The target was a DUF503 domain-containing protein from an Acidobacteriota bacterium.

Target sequence: MSSMIIGVCMLEFHLPACRSLKGKRKFLSSFRTRLSNKFNVAVSEVDHHDRWQRTTIGLVSLASGREPIDRMFQKILGEAERQSDAQLISVSVEFL

Starting nanobody (VHH), numbered sequentially along the chain: QVQLVESGGGLVQAGDSLRLACAASGITSSIDTMGWFRQAPGKEREYIARIRISDGDTYYADSVKGRYTISRDNAKNTAYLQMNSLKPEDTANYYCAALVRDPLPGGYTMHLYWGQGTQVTVSS

Computed backbone of the complex, before any changes:
């Protein structure tokens, strides 16, 4: 177990043009699918389920070291920063 | 405390250029990304451009591609927005934003900060 590191990343987005829960779910589904196809990461909405214009997405991954997970999170942040319909307003990263 | 101060706004005619600057101060850690948004009266705020400080990677909204260029001066914690071929529909209050990284013992956090805005008015 000394070589198992768990990385947790929380992404908070503001969705200024979103007008419905259906529109929000479309964004979440698209973003989750793109991340899951490219990266070894579990992805879920973890807060603001009832808000149209706000979401917190949780990401979890594990590896034998912190650096591979953080490199992956940095690429994911790049994806998040390129979302024209969603503003990344805060990030939290923790390694366990 | 983190502060972002925009400058360079003003009144110009269609076809003119302007250069906006956003200077960040009170940074105790590092800036991950700086960017620009705009809001015209009665409209939603529009994300228009950003630059990642570490590697210079850029993004532009379709509405400004080819006309606007974002750049950075890391020594001054400043981002610039060069706006060319301005049109009346570019009239808006332009806001700078920065995503600031703060290290923690077991990771880090990042938070988005906003400037107060600088007005750009393009007359026909």
């Amino acid at each position: 177990m000394s070589s198992m590191i768990i990385g947790v990343c929380m992404l908070e987005f503001h969705l200024p043009a979103c007008r419905s829960l259906k529109g929000k779910r479309k964004f979440l589904s698209s973003f989750r699918t793109r991340l899951s196809n490219k990266f070894n990461v579990a992805v879920s909405e973890v807060d603001h389920h009832d808000r149209w214009q706000r979401t917190t997405i949780g990401l979890v991954s594990l590896a034998s070291g912190r650096e591979p997970i953080d490199r992956m999170f940095q690429k994911i942040l790049g994806e998040a920063e390129r979302q024209s319909d969603a503003q990344l307003i805060s990030v939290s990263v923790e390694f366990l | 405390q983190v502060q972002l101060v925009e400058s360079g706004g003003g009144l110009v005619q269609a076809g003119d250029s302007l250069r906006l600057a956003c200077a960040a101060s009170g940074i105790t850690s590092s800036i991950d990304t700086m960017g620009w948004f705009r809001q015209a009266p009665g409209k939603e705020r529009e994300y228009i451009a950003r630059i990642r400080i570490s590697d210079g990677d850029t993004y532009y909204a379709d509405s400004v591609k080819g006309r606007y260029t974002i750049s950075r001066d890391n020594a001054k914690n400043t981002a610039y927005l060069q706006m060319n071929s301005l049109k009346p529909e570019d009239t808006a209050n332009y806001y700078c934003a920065a995503l600031v990284r703060d290290p923690l013992p077991g990771g880090y956090t990042m938070h988005l900060y906003w400037g107060q805005g600088t007005q750009v008015t393009v007359s026909s």

All structures and outcomes described here were predicted computationally, and none was measured in an experiment.

The first round tested D32Y in the binder's CDR1, where Asp32 lay close to the like-charged Glu81 on a target helix. The mutation was expected to enhance affinity and became part of the baseline. Tyr32 hydrogen-bonded to target Gln74 and packed against Leu77, while binder Thr33 gained packing on Glu81. The benefit probably came from replacing a repulsive charge with a ring that offered both a nonpolar face and a polar tip.

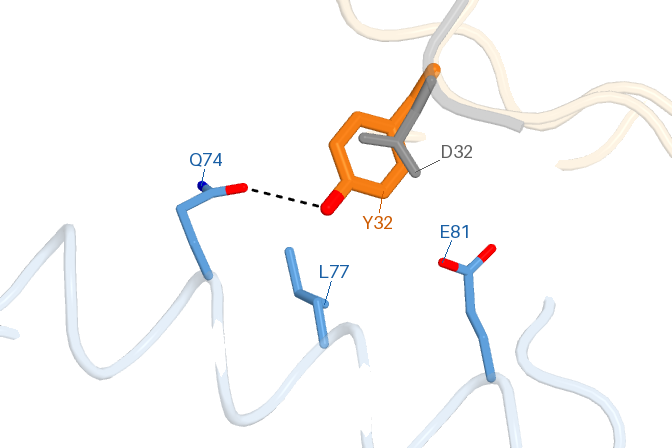
D32Y near target Gln74, Leu77 and Glu81, with the old side chain in gray, the new one in orange and target residues in blue. These views use one predicted model apiece and draw its polar contacts as dashes; the description keeps to bonds found in a majority of the models.

D57G replaced a CDR2 aspartate that formed a salt bridge with target Arg82. Expected affinity was essentially unchanged, and the baseline kept Asp57. Gly57 had no stable contact with the target, and binder Tyr59 also lost its packing on Arg82. The salt bridge apparently contributed little, as is common for ion pairs that compete with water.

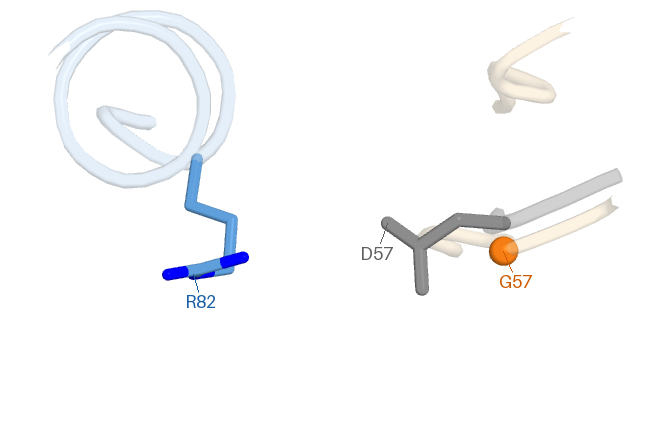
D57G beside target Arg82.

In CDR3, H111F altered a histidine that only grazed Ile89 and Ser90 on a target strand. This change was expected to reduce affinity and was dropped. Phe111 packed on Ser90, but binder Thr33 lost both its hydrogen bond and its packing with target Glu81. Modest contact with a small polar residue may not have offset the disturbance at the helix.

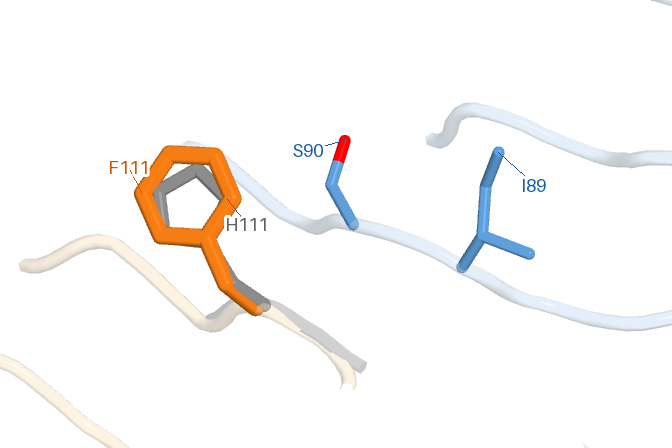
H111F with target Ile89 and Ser90.

The next round introduced G107K at a CDR3 glycine in marginal contact with target Val93, Glu94 and Phe95. No appreciable change in affinity was expected, so Gly107 stayed. Lys107 packed against Glu94 without forming a salt bridge, suggesting that the position had room for a long side chain but gained little from a nearby opposite charge.

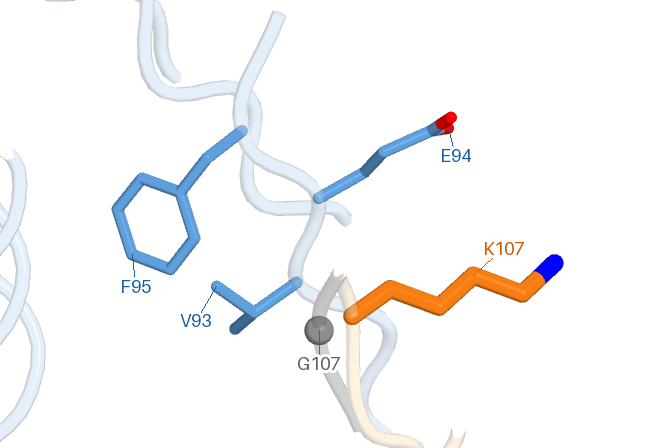
G107K alongside target Val93, Glu94 and Phe95.

Y108S changed a CDR3 residue that spanned the target's helix and strand. Tyr108 hydrogen-bonded to target Asp70 and Gln74, packed on Asp70 and Val93, and paired with the Val93 backbone. The mutation was expected to reduce affinity sharply and was rejected.

Ser108 retained only the backbone bond. Binder Tyr32 lost its bond to Gln74, Thr33 lost its hold on Glu81, and Arg52 came near the like-charged target Arg82, although Tyr32 and Tyr59 gained packing on Glu81 and Ser84, respectively. Serine was probably too short to reach the helix and anchor the surrounding interface.

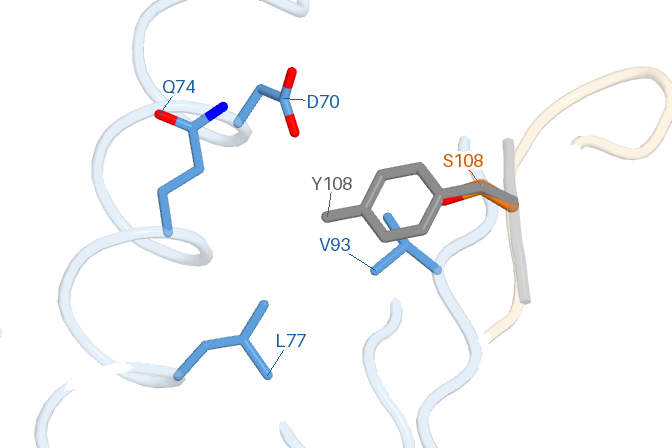
Y108S among target Asp70, Gln74, Leu77 and Val93.

Farther along CDR3, L112E replaced a leucine that packed on target Gln87 and Ile89 and formed a backbone hydrogen bond with Ile89. A reduction in affinity was expected, and Leu112 was retained. Glu112 kept the Ile89 contacts and hydrogen-bonded to Gln87, while binder Leu99 gained packing on target Leu88. At the helix, binder Tyr32 switched its bond from Gln74 to Glu81, Thr33 lost its bond to Glu81, and Tyr108 lost its bond to Asp70. A carboxylate may have been a poor substitute for leucine's nonpolar fit against the strand.

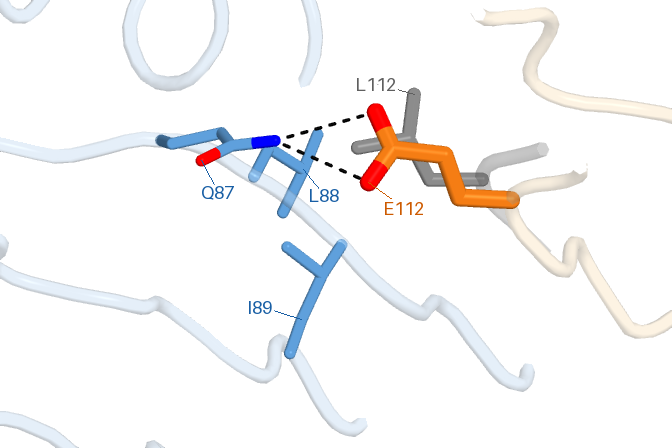
L112E facing target Gln87, Leu88 and Ile89.

L112F placed an aromatic ring at the same site, where leucine lay against target Gln87 and Ile89. It too was expected to reduce affinity and was set aside. Phe112 preserved the Ile89 contacts but did not pack on Gln87, and the salt bridge between binder framework Glu44 and target Arg19 disappeared. Together, the two variants suggested that leucine's shape mattered as well as its hydrophobicity.

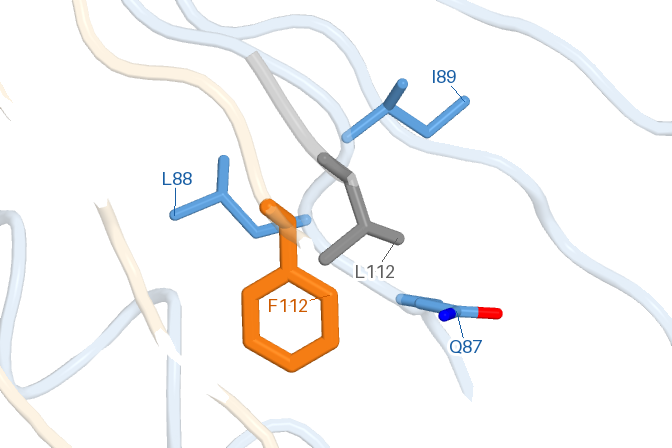
L112F next to target Gln87, Leu88 and Ile89.

R50Y altered a CDR2 arginine that packed on target Glu81 and sat near the like-charged Arg82. Affinity was expected to remain about the same, and the mutation was not adopted. Tyr50 packed on both residues and hydrogen-bonded to Arg82. Relief of repulsion from Arg82 may have been balanced by the loss of attraction to Glu81.

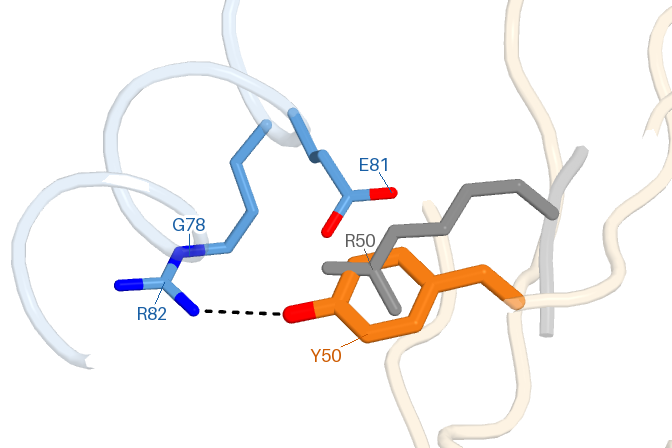
R50Y near target Gly78, Glu81 and Arg82.

Y108L revisited the CDR3 tyrosine that bonded to target Asp70 and Gln74 and rested on Val93. The expected result was a large reduction in affinity, and the baseline kept Tyr108. No reliable binding pose emerged, so new contacts could not be assigned. With neither serine nor leucine able to substitute, the site appeared to need tyrosine's combination of reach, ring surface and hydroxyl group.

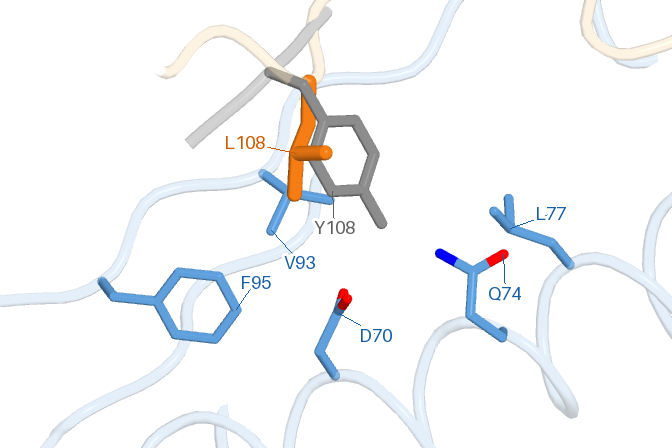
Y108L superimposed on the earlier design's pose, with target Asp70, Gln74, Leu77, Val93 and Phe95.

In CDR2, Y59E replaced a tyrosine that packed against target Arg82. The substitution was expected to reduce affinity and was discarded. Glu59 still packed on Arg82 but formed no salt bridge, and binder Arg50 no longer lay close to that arginine. The contacts did not clearly explain the loss, although an aromatic face may have suited arginine better than an unpaired carboxylate did.

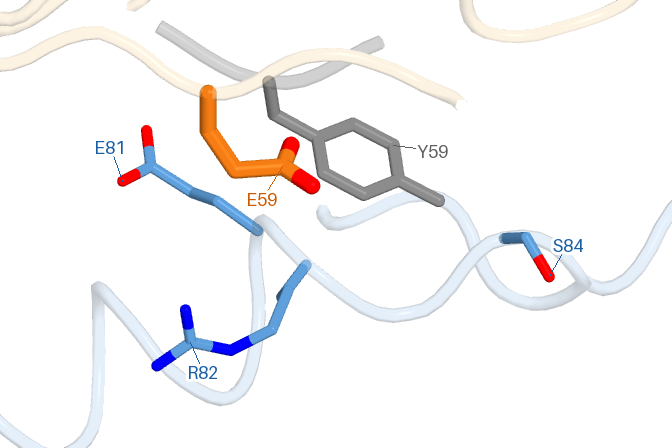
Y59E with target Glu81, Arg82 and Ser84.

G106W added bulk at a CDR3 glycine whose backbone hydrogen-bonded to that of Phe95, the target's terminal residue. The expected effect on affinity was negligible, leaving Gly106 in place. Trp106 maintained the backbone bond and added no stable contacts, so its ring was apparently accommodated without being used.

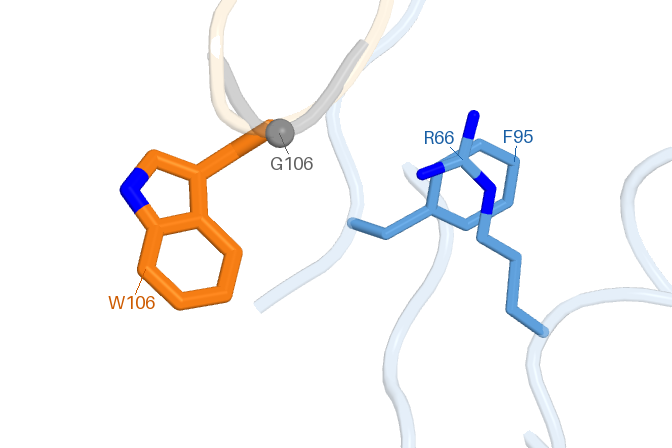
G106W near target Arg66 and Phe95.

Y32L changed the CDR1 tyrosine that hydrogen-bonded to target Gln74 and packed on Leu77. It was expected to reduce affinity greatly and was not carried forward. The variant could not be placed on the target with confidence. Since leucine was also uncharged, the earlier benefit of D32Y probably depended on tyrosine's ring and hydroxyl, beyond simple removal of the negative charge.

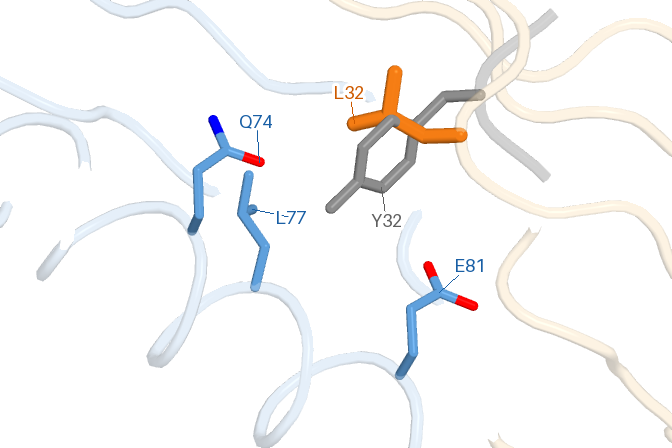
Y32L with target Gln74, Leu77 and Glu81.

P105A replaced a CDR3 proline that had no persistent contact with the target. This mutation was expected to enhance affinity, and it joined D32Y in the baseline. Ala105 likewise made no steady contact, so the interface offered no direct explanation. Removing proline's backbone constraint may have helped the adjoining segment settle against the target strand.

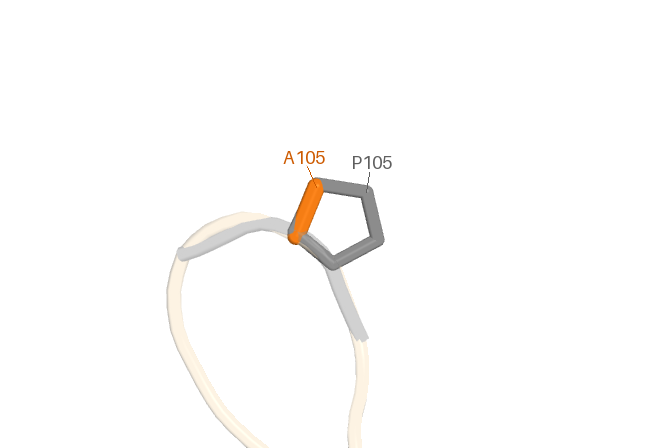
P105A, with no target residue close enough to be drawn.

On this baseline, G106Q again modified the glycine paired with the backbone of target Phe95. The change was expected to reduce affinity, and glycine was kept. Gln106 preserved the backbone bond, but binder Tyr32 moved its hydrogen bond from target Gln74 to Glu81, and Thr33 lost its Glu81 contacts. Binder Arg52 gained a salt bridge to Glu81, and Leu99 packed on target Leu88. The rearrangement may have been costly, but its cause was unclear. Bulk alone was an unlikely reason, because tryptophan had been tolerated, albeit beside Pro105.

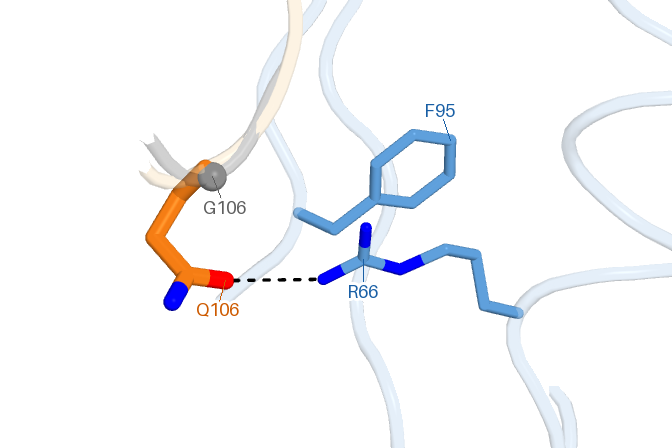
G106Q near target Arg66 and Phe95.

Y59N put a short amide in place of the CDR2 ring that rested on target Arg82. Affinity was expected to fall, so the baseline retained Tyr59. Asn59 scarcely reached Arg82. Binder framework Tyr47 lost its bond to the Glu81 backbone and gained packing on target Ser84, while Tyr32 and Tyr108 lost their bonds to Gln74 and Asp70, respectively. Considered with Y59E, this suggested that the ring helped seat the binder along the helix.

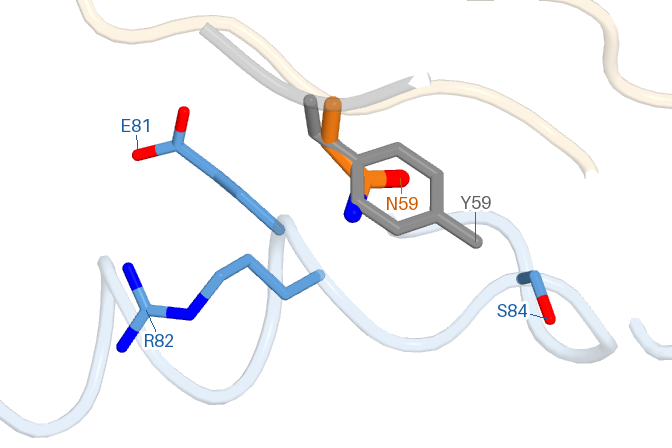
Y59N with target Glu81, Arg82 and Ser84.

T33S removed a methyl group from a CDR1 threonine that both hydrogen-bonded to and packed on target Glu81. An enhancement of affinity was expected, and the mutation entered the baseline. Ser33 kept the hydrogen bond and gave up the packing, while binder Tyr47 now packed on Glu81. The hydroxyl seemed to be the useful feature, and the smaller side chain may have let neighboring residues fit more closely around the glutamate.

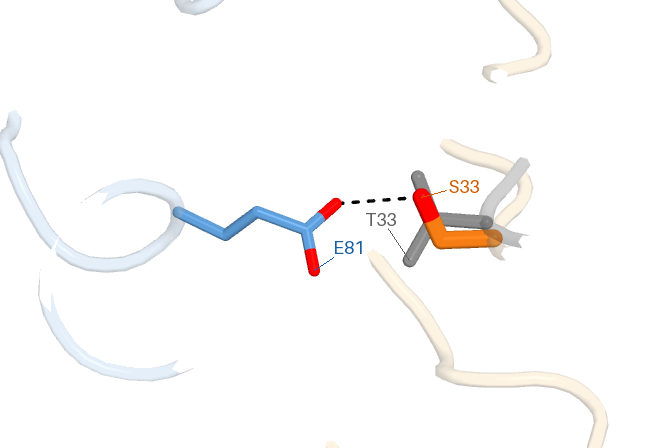
T33S beside target Glu81.

M110Y replaced a CDR3 methionine that packed between target Leu77 on the helix and Val91 on the strand, and also paired with the Val91 backbone. The mutation was expected to reduce affinity and was rejected. Tyr110 retained these contacts, but binder Tyr47 lost its packing on target Glu81. A flexible methionine probably fitted this hydrophobic site better than a rigid ring with a polar tip.

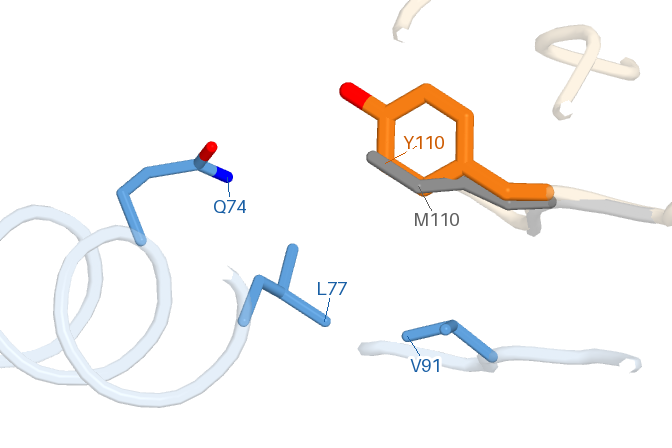
M110Y among target Gln74, Leu77 and Val91.

The best design carried D32Y+T33S+P105A. It was expected to have much higher affinity than the starting nanobody, and its interface was predicted with confidence.

Final sequence: QVQLVESGGGLVQAGDSLRLACAASGITSSIYSMGWFRQAPGKEREYIARIRISDGDTYYADSVKGRYTISRDNAKNTAYLQMNSLKPEDTANYYCAALVRDPLAGGYTMHLYWGQGTQVTVSS

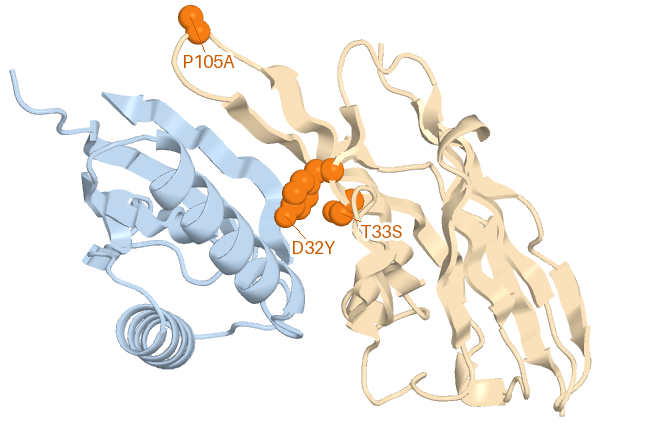
The final complex, with the target in pale blue, the binder in pale orange and the side chains that differ from the start as orange spheres.

Overall, the predictions favored a binder that paired its CDR3 backbone with the target strand at Ile89, Val91, Val93 and Phe95 while gripping the adjacent helix with side chains. Binder Tyr108 and Tyr32 were the most sensitive positions tested. Both supplied a ring for packing and a hydroxyl for hydrogen bonding, with Tyr108 engaging target Asp70, Gln74 and Val93, and Tyr32 engaging Gln74 and Leu77. The preferred side chains along the strand were nonpolar and nonaromatic: Met110 between target Leu77 and Val91, and Leu112 against Ile89. Around target Glu81 and Arg82, the predictions favored a small hydroxyl at binder position 33 and an aromatic ring at 59, supported by framework Tyr47. Alanine was preferred to proline at 105, outside the direct interface.

The changes to avoid were an acidic residue at binder position 32 near target Glu81, leucine in place of Tyr32 or Tyr108, small or acidic polar replacements for Tyr59, and serine at 108. Glutamine at 106, glutamate at 112 and the aromatic substitutions tried at 110, 111 and 112 were also disfavored. New contacts at positions 50 and 107 brought no predicted gain, and a local addition was often outweighed when hydrogen bonds along the target helix were lost.